The target is a type II toxin-antitoxin system RelE/ParE family toxin from Methylosinus.

Target sequence: MVSPRNRHNEARCADRAPQQENRPLNVPVLWQDQAIADLDRILDYIERESPQGALTMARAIREGADVLLSEYSKIGRRGRVAGTRELVITRTPFVLVYRLRRSPQRVEILRLLHGAQKWPSEKKRR

Starting binder: MEELKKEAIKIIKESLKIMGIDLDDEELAKYKMKLYKLSNGDILFILYKGPKDDPEVYYAILPKQ

Here is the predicted structure of the unmutated complex.
Amino acid sequence: MVSPRNRHNEARCADRAPQQENRPLNVPVLWQDQAIADLDRILDYIERESPQGALTMARAIREGADVLLSEYSKIGRRGRVAGTRELVITRTPFVLVYRLRRSPQRVEILRLLHGAQKWPSEKKRR
Amino acid sequence: MEELKKEAIKIIKESLKIMGIDLDDEELAKYKMKLYKLSNGDILFILYKGPKDDPEVYYAILPKQ
Repeated sequence: MVSPRNRHNEARCADRAPQQENRPLNVPVLWQDQAIADLDRILDYIERESPQGALTMARAIREGADVLLSEYSKIGRRGRVAGTRELVITRTPFVLVYRLRRSPQRVEILRLLHGAQKWPSEKKRR
Repeated sequence: MEELKKEAIKIIKESLKIMGIDLDDEELAKYKMKLYKLSNGDILFILYKGPKDDPEVYYAILPKQ
């Protein structure tokens, strides 16, 4: 039952838009209010020990999100919540939760969580 | 390029250790690797495996020289 079709091509991520290959057209990356608040909380925590460290961390997180997801929006794995994807920010303990939208095509960043943080919490999942 | 690949794998292994995952060479061999150049010139390395519609994916971004 090993299917040789897997080596060829076909039917895999059929919604990969052709424009991601020849990009003057990066997919817009939009931070939702909750994700911005998450980032602010993380930066407030870090800033108490190092204001410059907070700025450096903010830039690393936003650069990883904005650059990477605009060009490779499907890189994150399927998220814990249906319809979402999750991307571990490399070299940090943080996970971005995001969603791909169509019409127009865009990435919506929903949350930024510490990797040990439980989400969705059982009570406030919706 | 081969040095960039080794550096990318090191970074990915370090990131996985933060999540409690330790990849030895046997496990690493189960992953495929893709390399892309981002529009700003940086190099994106991707390790992936699993179902095509839900692969397990890890990455490293290396600055261009």

All structures and binding effects here are computed rather than measured, and may be mistaken.

## Trial 1

The binder receives p.Asp54Ser/p.Glu56Phe. Asp54, in a loop, forms a salt bridge with target Arg78 and hydrogen-bonds to its backbone; Glu56, in strand 3, has no lasting contact.

The variant scores below the start, which remains the running best. Its placement is uncertain, so new contacts cannot be read. Losing the negative charge beside Arg78 is a plausible cost.

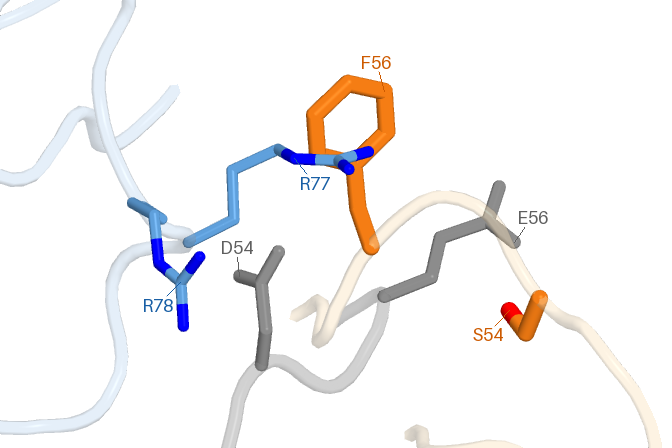
Swaps p.Asp54Ser/p.Glu56Phe on the earlier pose near target Arg77 and Arg78, with old side chains gray, new ones orange and target residues blue. In every panel, a dashed line is a polar contact in that particular model; the text counts only contacts that most of the models share.

## Trial 2

Next comes p.Ile18Tyr/p.Leu38His. Ile18, in helix 1, rests against target Arg91, Thr92 and Pro93, while Leu38, in strand 1, lies against target Glu71 and Tyr72.

Predicted affinity falls, and no reliable pose emerges. Both swaps replace aliphatic side chains with more polar rings, and either could fit poorly.

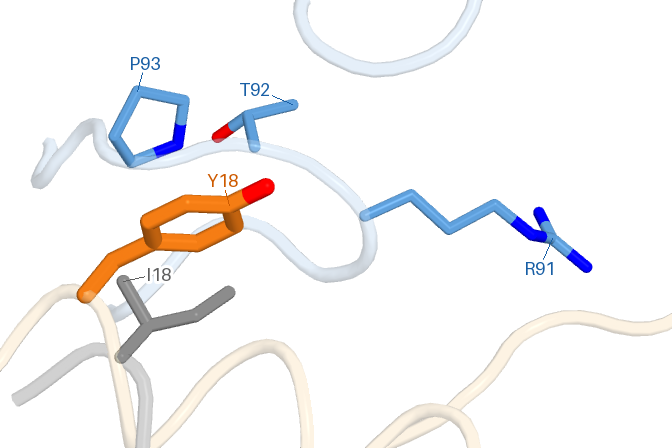
Swap p.Ile18Tyr with target Arg91, Thr92 and Pro93.

## Trial 3

The single swap p.Ile11Leu alters a helix 1 residue that leans on target Arg91.

The calculation disfavors it, leaving the pose unresolved. Leucine matches isoleucine in size and hydrophobicity, so the position of the branch probably matters.

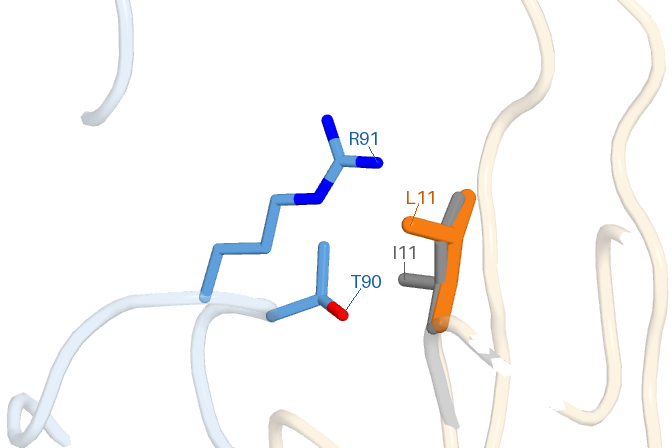
Swap p.Ile11Leu on the earlier pose, with target Thr90 and Arg91.

## Trial 4

This trial combines p.Leu4Glu/p.Ser15Phe/p.Tyr36Ile. In helix 1, Leu4 makes no regular contact, whereas Ser15 hydrogen-bonds to target Thr90 and the Arg91 backbone. Tyr36, in strand 1, meets target Tyr72.

The set is predicted to impair binding greatly, with no dependable placement. Phenylalanine cannot make serine's hydrogen bonds and may crowd the target loop, though its effect is not isolated.

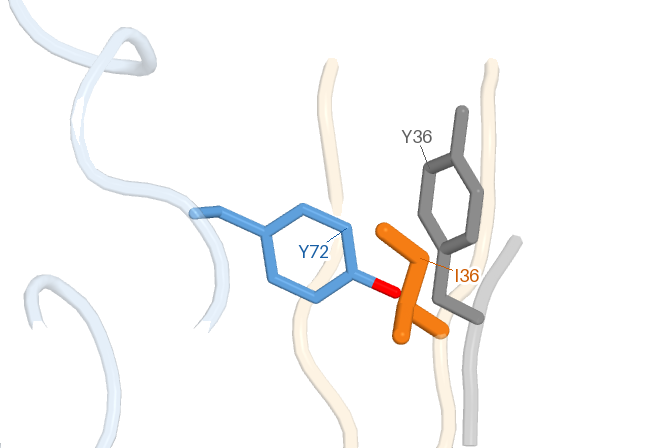
Swap p.Tyr36Ile on the earlier pose, with target Tyr72.

## Trial 5

The swaps are p.Leu38Ala/p.Glu56Asp/p.Ile61Leu. Leu38 covers target Glu71 and Tyr72, Glu56 has no steady partner, and Ile61, in strand 3, grazes target Leu68.

This design scores below the running best and cannot be placed with confidence. Alanine would remove most of the nonpolar surface at 38, a likely contributor.

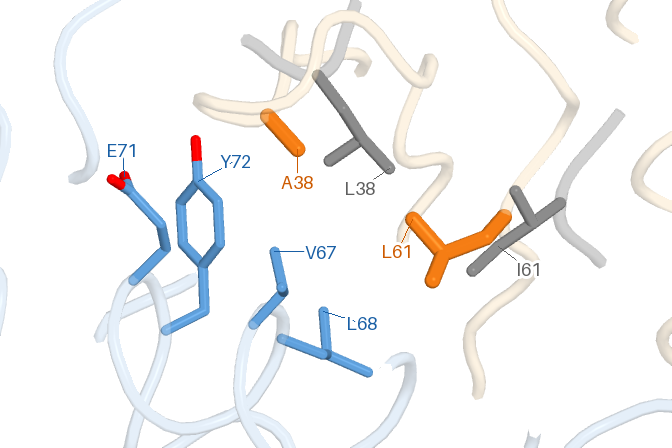
Swaps p.Leu38Ala/p.Ile61Leu with target Val67, Leu68, Glu71 and Tyr72.

## Trial 6

Here p.Lys34Glu/p.Ile46Val changes Lys34, a strand 1 residue without stable contacts, and Ile46, which sits in strand 2 against target Ile75.

Predicted affinity rises, making this the running best. Glu34 brushes target Arg16, and Val46 only skims Ile75. Binder Tyr59 gains a hydrogen bond to the target Val88 backbone and Ile61 settles against Leu68, while hydrogen bonds from Ser15 and the Tyr59 backbone to Thr90, and from Asp54 to Arg78, drop out. Removing a positive charge near an arginine may help, but the swaps cannot be separated.

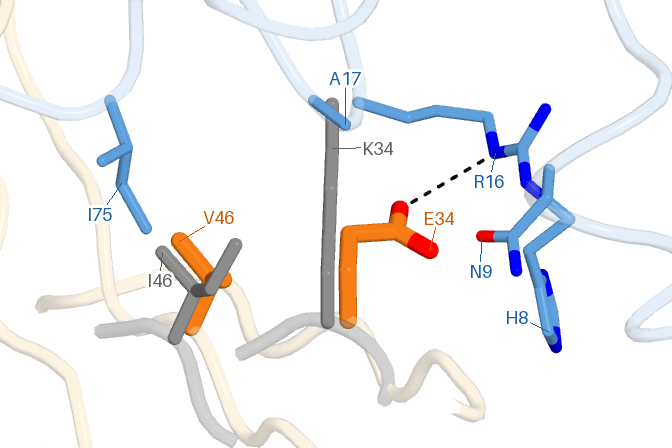
Swaps p.Lys34Glu/p.Ile46Val, the old binder overlaid on the new pose, with target Arg16, Ala17 and Ile75.

## Trial 7

The binder takes p.Ser15Val/p.Leu35Met/p.Ile61Glu. Ser15 touches target Thr90 and hydrogen-bonds to the Arg91 backbone, Leu35 in strand 1 has no regular partner, and Ile61 contacts target Leu68.

The calculation strongly disfavors the combination and finds no trustworthy pose. Valine lacks serine's hydroxyl, and glutamate brings charge beside a leucine; either could be costly.

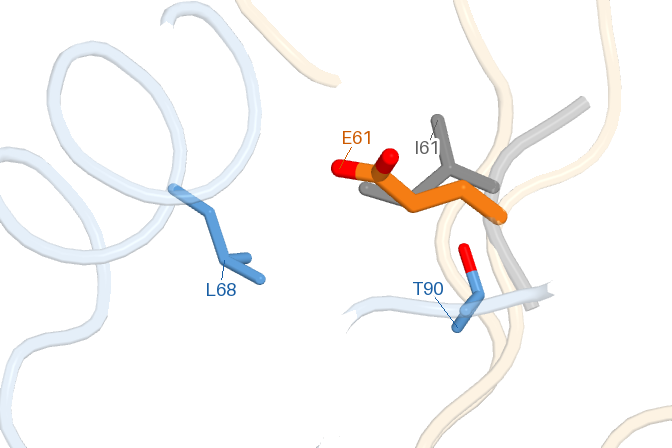
Swap p.Ile61Glu with target Leu68 and Thr90.

## Trial 8

The lone swap is p.Tyr59Trp. Tyr59, in strand 3, nestles among target Leu68, Ile75, Leu87, Val88 and Thr90, hydrogen-bonding to the Val88 backbone.

Predicted affinity falls sharply, and the placement becomes doubtful. This largely hydrophobic site seems to suit tyrosine's shape and hydroxyl, which the bulkier indole cannot reproduce.

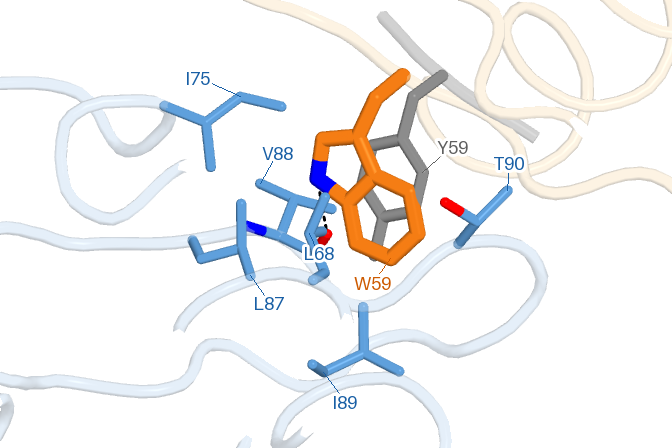
Swap p.Tyr59Trp with target Leu68, Ile75, Leu87, Val88, Ile89 and Thr90.

## Trial 9

With p.Ile18Met, the helix 1 residue against target Arg91, Thr92 and Pro93 changes alone.

The swap is predicted to improve binding and joins the running best. Met18 keeps the same partners. Elsewhere, binder Leu38 gains contact with target Glu71, Asp53 a salt bridge with Arg78, and Tyr59 contact with Ile89; Tyr59 leaves Ile75 and Ile61 leaves Leu68. A flexible nonpolar chain may follow this loop better than a branched one or the earlier tyrosine.

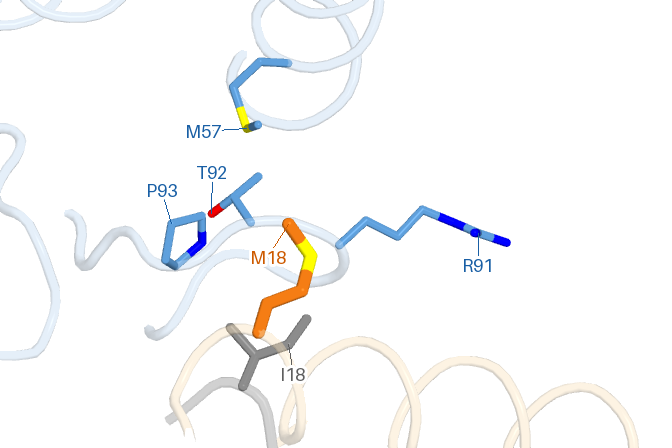
Swap p.Ile18Met with target Met57, Arg91, Thr92 and Pro93.

## Trial 10

This variant carries p.Lys5Glu/p.Ile43Leu/p.Asp54Gly. Neither Lys5 in helix 1 nor Ile43 in strand 2 contacts the target consistently; Asp54 hydrogen-bonds to the target Arg78 backbone.

It scores far below the running best, without a settled pose. As in trial 1, the carboxylate near Arg78 is gone, and glycine may also loosen the loop.

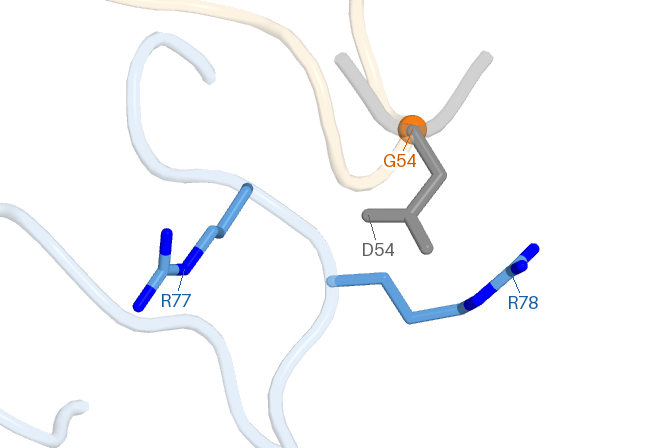
Swap p.Asp54Gly with target Arg77 and Arg78.

## Trial 11

The next set is p.Glu14Leu/p.Met19Lys/p.Glu34Arg. Met19, in helix 1, lies against target Val88 and Pro93; Glu14, in the same helix, and Glu34 have no lasting contacts.

A large fall in predicted affinity follows, and the pose is unclear. Lysine puts charge on a nonpolar patch, and all three swaps make the binder more positive against an arginine-rich target, both plausible penalties.

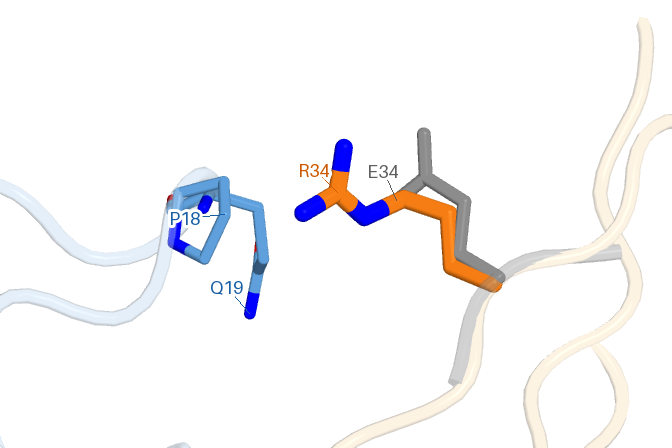
Swap p.Glu34Arg on the earlier pose, with target Pro18 and Gln19.

## Trial 12

In p.Ile11Val/p.Glu14Gln/p.Tyr59Met, Ile11 starts against target Arg91 and Glu14 has no steady partner. Tyr59 contacts target Leu68, Leu87, Ile89 and Thr90, hydrogen-bonding with Thr90 through both backbone and side chain.

The variant is heavily disfavored by the calculation, which cannot place it reliably. Methionine offers neither ring nor hydroxyl, and valine shortens the reach toward Arg91; both may contribute.

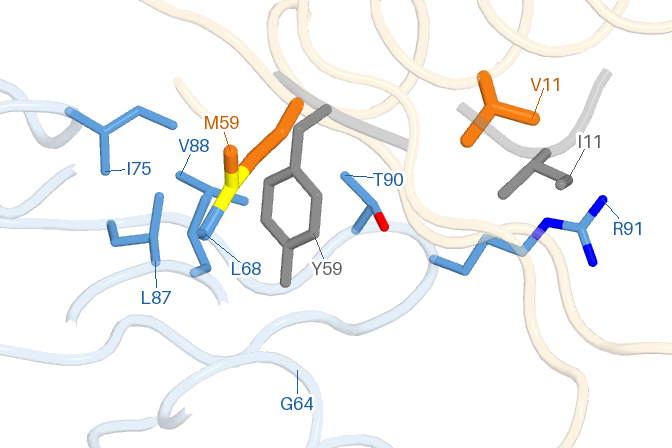
Swaps p.Ile11Val/p.Tyr59Met with target Leu68, Leu87, Thr90 and Arg91.

## Trial 13

The pair p.Tyr36Phe/p.Ile61Arg replaces Tyr36, which touches target Tyr72, and Ile61, now against target Glu63.

It scores far below the running best, with an uncertain pose. Phenylalanine keeps the ring, so the long, charged arginine is the likelier cause, despite the nearby glutamate.

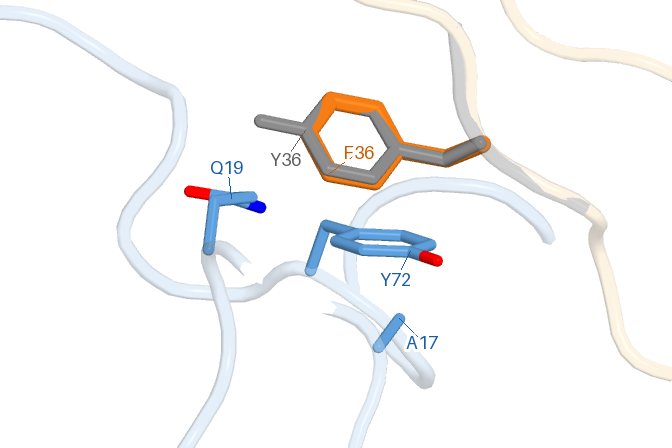
Swap p.Tyr36Phe on the earlier pose, with target Ala17, Gln19 and Tyr72.

## Trial 14

The same positions receive p.Tyr36Asn/p.Ile61Arg, again starting from contacts with target Tyr72 and Glu63, respectively.

Predicted affinity drops steeply. The pose shifts: Asn36 still meets Tyr72, but Arg61 only grazes target Ala60, Glu63, Gly64, Leu68, Thr90 and Arg91. Binder Tyr59 gains Ile75 and Val88 while losing Ile89 and its backbone hydrogen bond to Thr90. Arg61, shared with trial 13, may disturb the seating of strand 3.

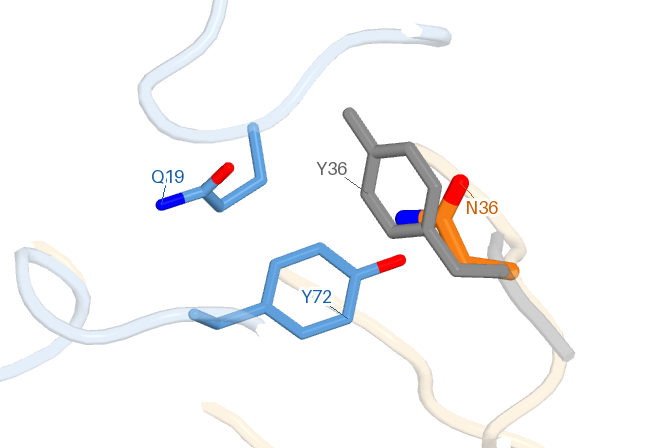
Swap p.Tyr36Asn, the old binder overlaid on the new pose, with target Gln19 and Tyr72.

## Trial 15

Helix 1 takes p.Ile11Ala/p.Ser15Ala. Ile11 leans on target Arg91, and Ser15 touches Thr90 while hydrogen-bonding to the Arg91 backbone.

These swaps are predicted to impair binding severely, and no firm pose results. Losing both nonpolar bulk and a hydroxyl probably loosens the helix's hold on this loop.

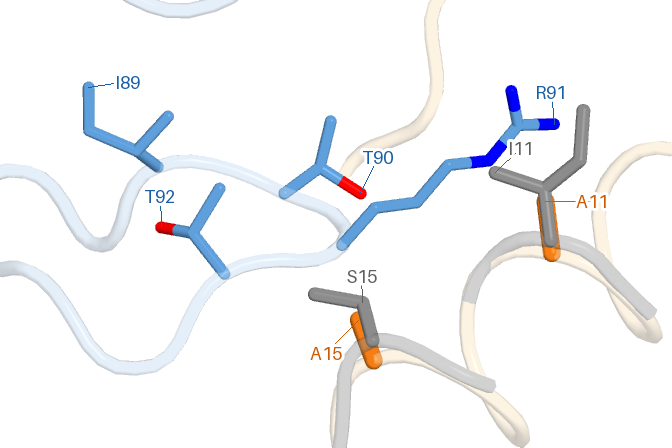
Swaps p.Ile11Ala/p.Ser15Ala with target Ile89, Thr90, Arg91 and Thr92.

## Trial 16

The swaps p.Ile9Val/p.Lys32Glu/p.Ile43Leu fall in helix 1, strand 1 and strand 2, all at residues without regular target contact.

The design scores above the running best and replaces it. The new residues make no steady contacts either, so contacts do not explain the gain; overall charge or internal packing might. Leu43 also appeared in trial 10, suggesting that the loss there arose from the other swaps.

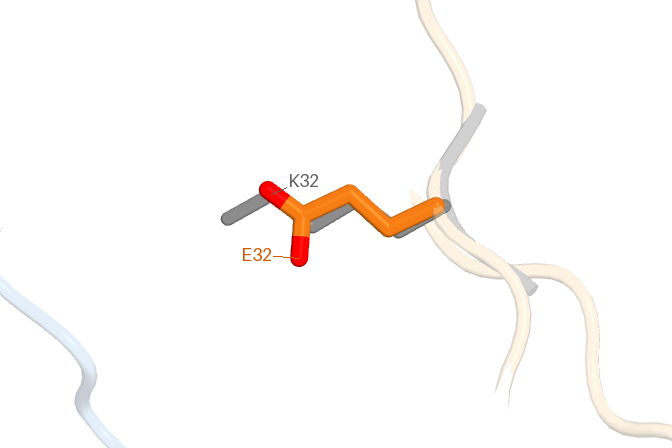
Swap p.Lys32Glu, with no target residue close enough to draw.

## Trial 17

This trial applies p.Met18Lys/p.Tyr36Ile/p.Val46Ala. Met18 contacts target Arg91, Thr92 and Pro93; Tyr36 contacts target Ala17, Pro18 and Tyr72; Val46 contacts target Ile75.

The calculation strongly disfavors it and leaves the placement in doubt. Lysine may be repelled by Arg91, and alanine may fall short of Ile75, but no swap is isolated.

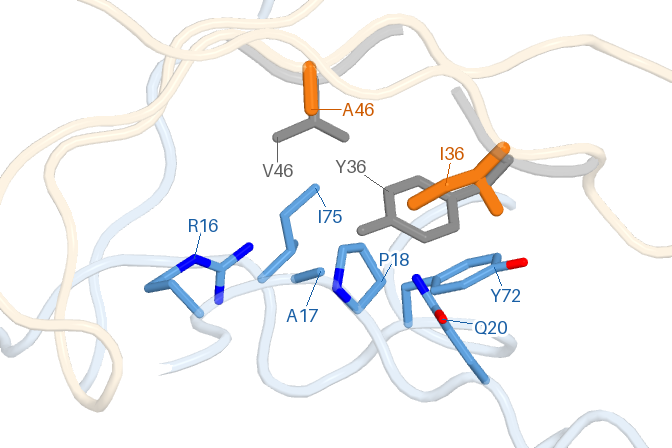
Swaps p.Tyr36Ile/p.Val46Ala on the earlier pose, with target Ala17, Pro18, Tyr72 and Ile75.

## Trial 18

The binder receives p.Leu23Ser/p.Glu34Ala/p.Tyr36Gly. Leu23, in a loop, and Glu34 lack stable contacts, while Tyr36 rests against target Ala17, Pro18 and Tyr72.

Predicted affinity rises, and this becomes the running best. The pose shifts, with Ala34 brushing target Ala14, Arg16 and Ala17, Gly36 skimming Tyr72, and Ser23 still making no steady contact. Binder Ser15 trades packing against Thr90 for a hydrogen bond, and Met19 reaches target Gly115. Less bulk on strand 1 may let the binder reseat. Tyr36 thus looks dispensable, and its earlier replacements may have suffered from their companion swaps.

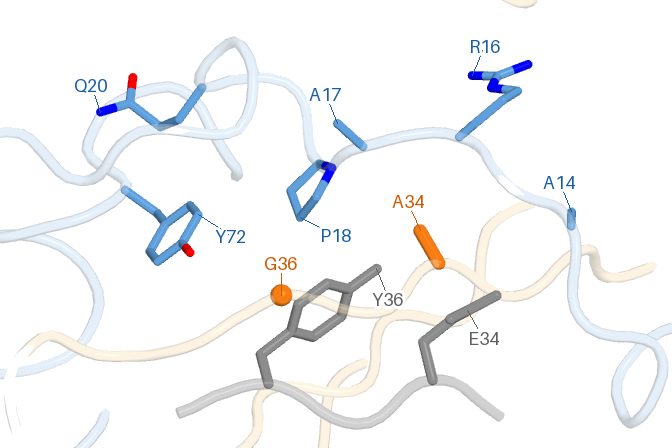
Swaps p.Glu34Ala/p.Tyr36Gly with target Ala14, Arg16, Ala17, Pro18 and Tyr72.

## Trial 19

Here the swaps are p.Asp25Ser/p.Leu28Glu/p.Tyr58Met. Asp25 and Leu28, in helix 2, have no consistent partners; Tyr58, in strand 3, lies against target Val88.

The variant scores far below the running best and has no reliable pose. Losing the ring against Val88 could be responsible, as could a charge at 28 unsettling the binder's fold.

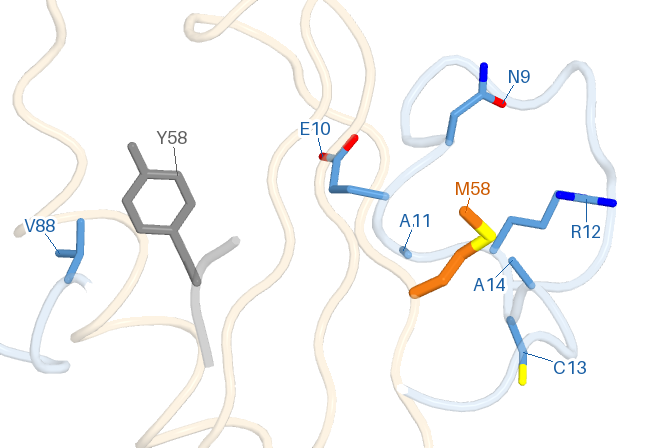
Swap p.Tyr58Met on the earlier pose, with target Cys13, Ala14 and Val88.

## What the predictions favor

The overall best is the trial 18 design, which scores far above the start and has a confidently predicted interface. Relative to the start, it carries p.Ile9Val/p.Ile18Met/p.Leu23Ser/p.Lys32Glu/p.Lys34Ala/p.Tyr36Gly/p.Ile43Leu/p.Ile46Val.

Final binder: MEELKKEAVKIIKESLKMMGIDSDDEELAKYEMALGKLSNGDLLFVLYKGPKDDPEVYYAILPKQ

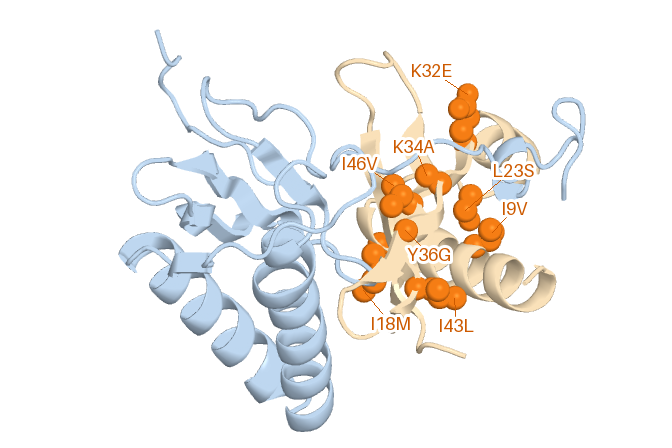
The final complex, target pale blue and binder pale orange, with side chains that differ from the start as orange spheres.

Single swaps give the firmest guidance. The predictions favor tyrosine at binder position 59, against target Leu68, Leu87, Ile89 and Thr90; isoleucine at 11, against Arg91; and flexible, nonpolar methionine at 18, along Arg91 to Pro93.

Combined swaps suggest keeping a small hydroxyl at binder 15 for target Thr90 and Arg91, aspartate at 54 for Arg78, leucine at 38 for Glu71 and Tyr72, and Met19 and Tyr58 around Val88. Small residues suit binder positions 34 and 36 together. The model also uses binder Lys37 and Ser39 for hydrogen bonds to target Tyr72 and Glu71, and Leu44 and Val57 for nonpolar contact with Leu68 and Ile75, though none was varied.

The predictions disfavor tryptophan at binder 59 and leucine at 11 and, less certainly, lysine at 18 or 19, either charge at 61, and loss of the hydroxyl at 15 or the carboxylate at 54.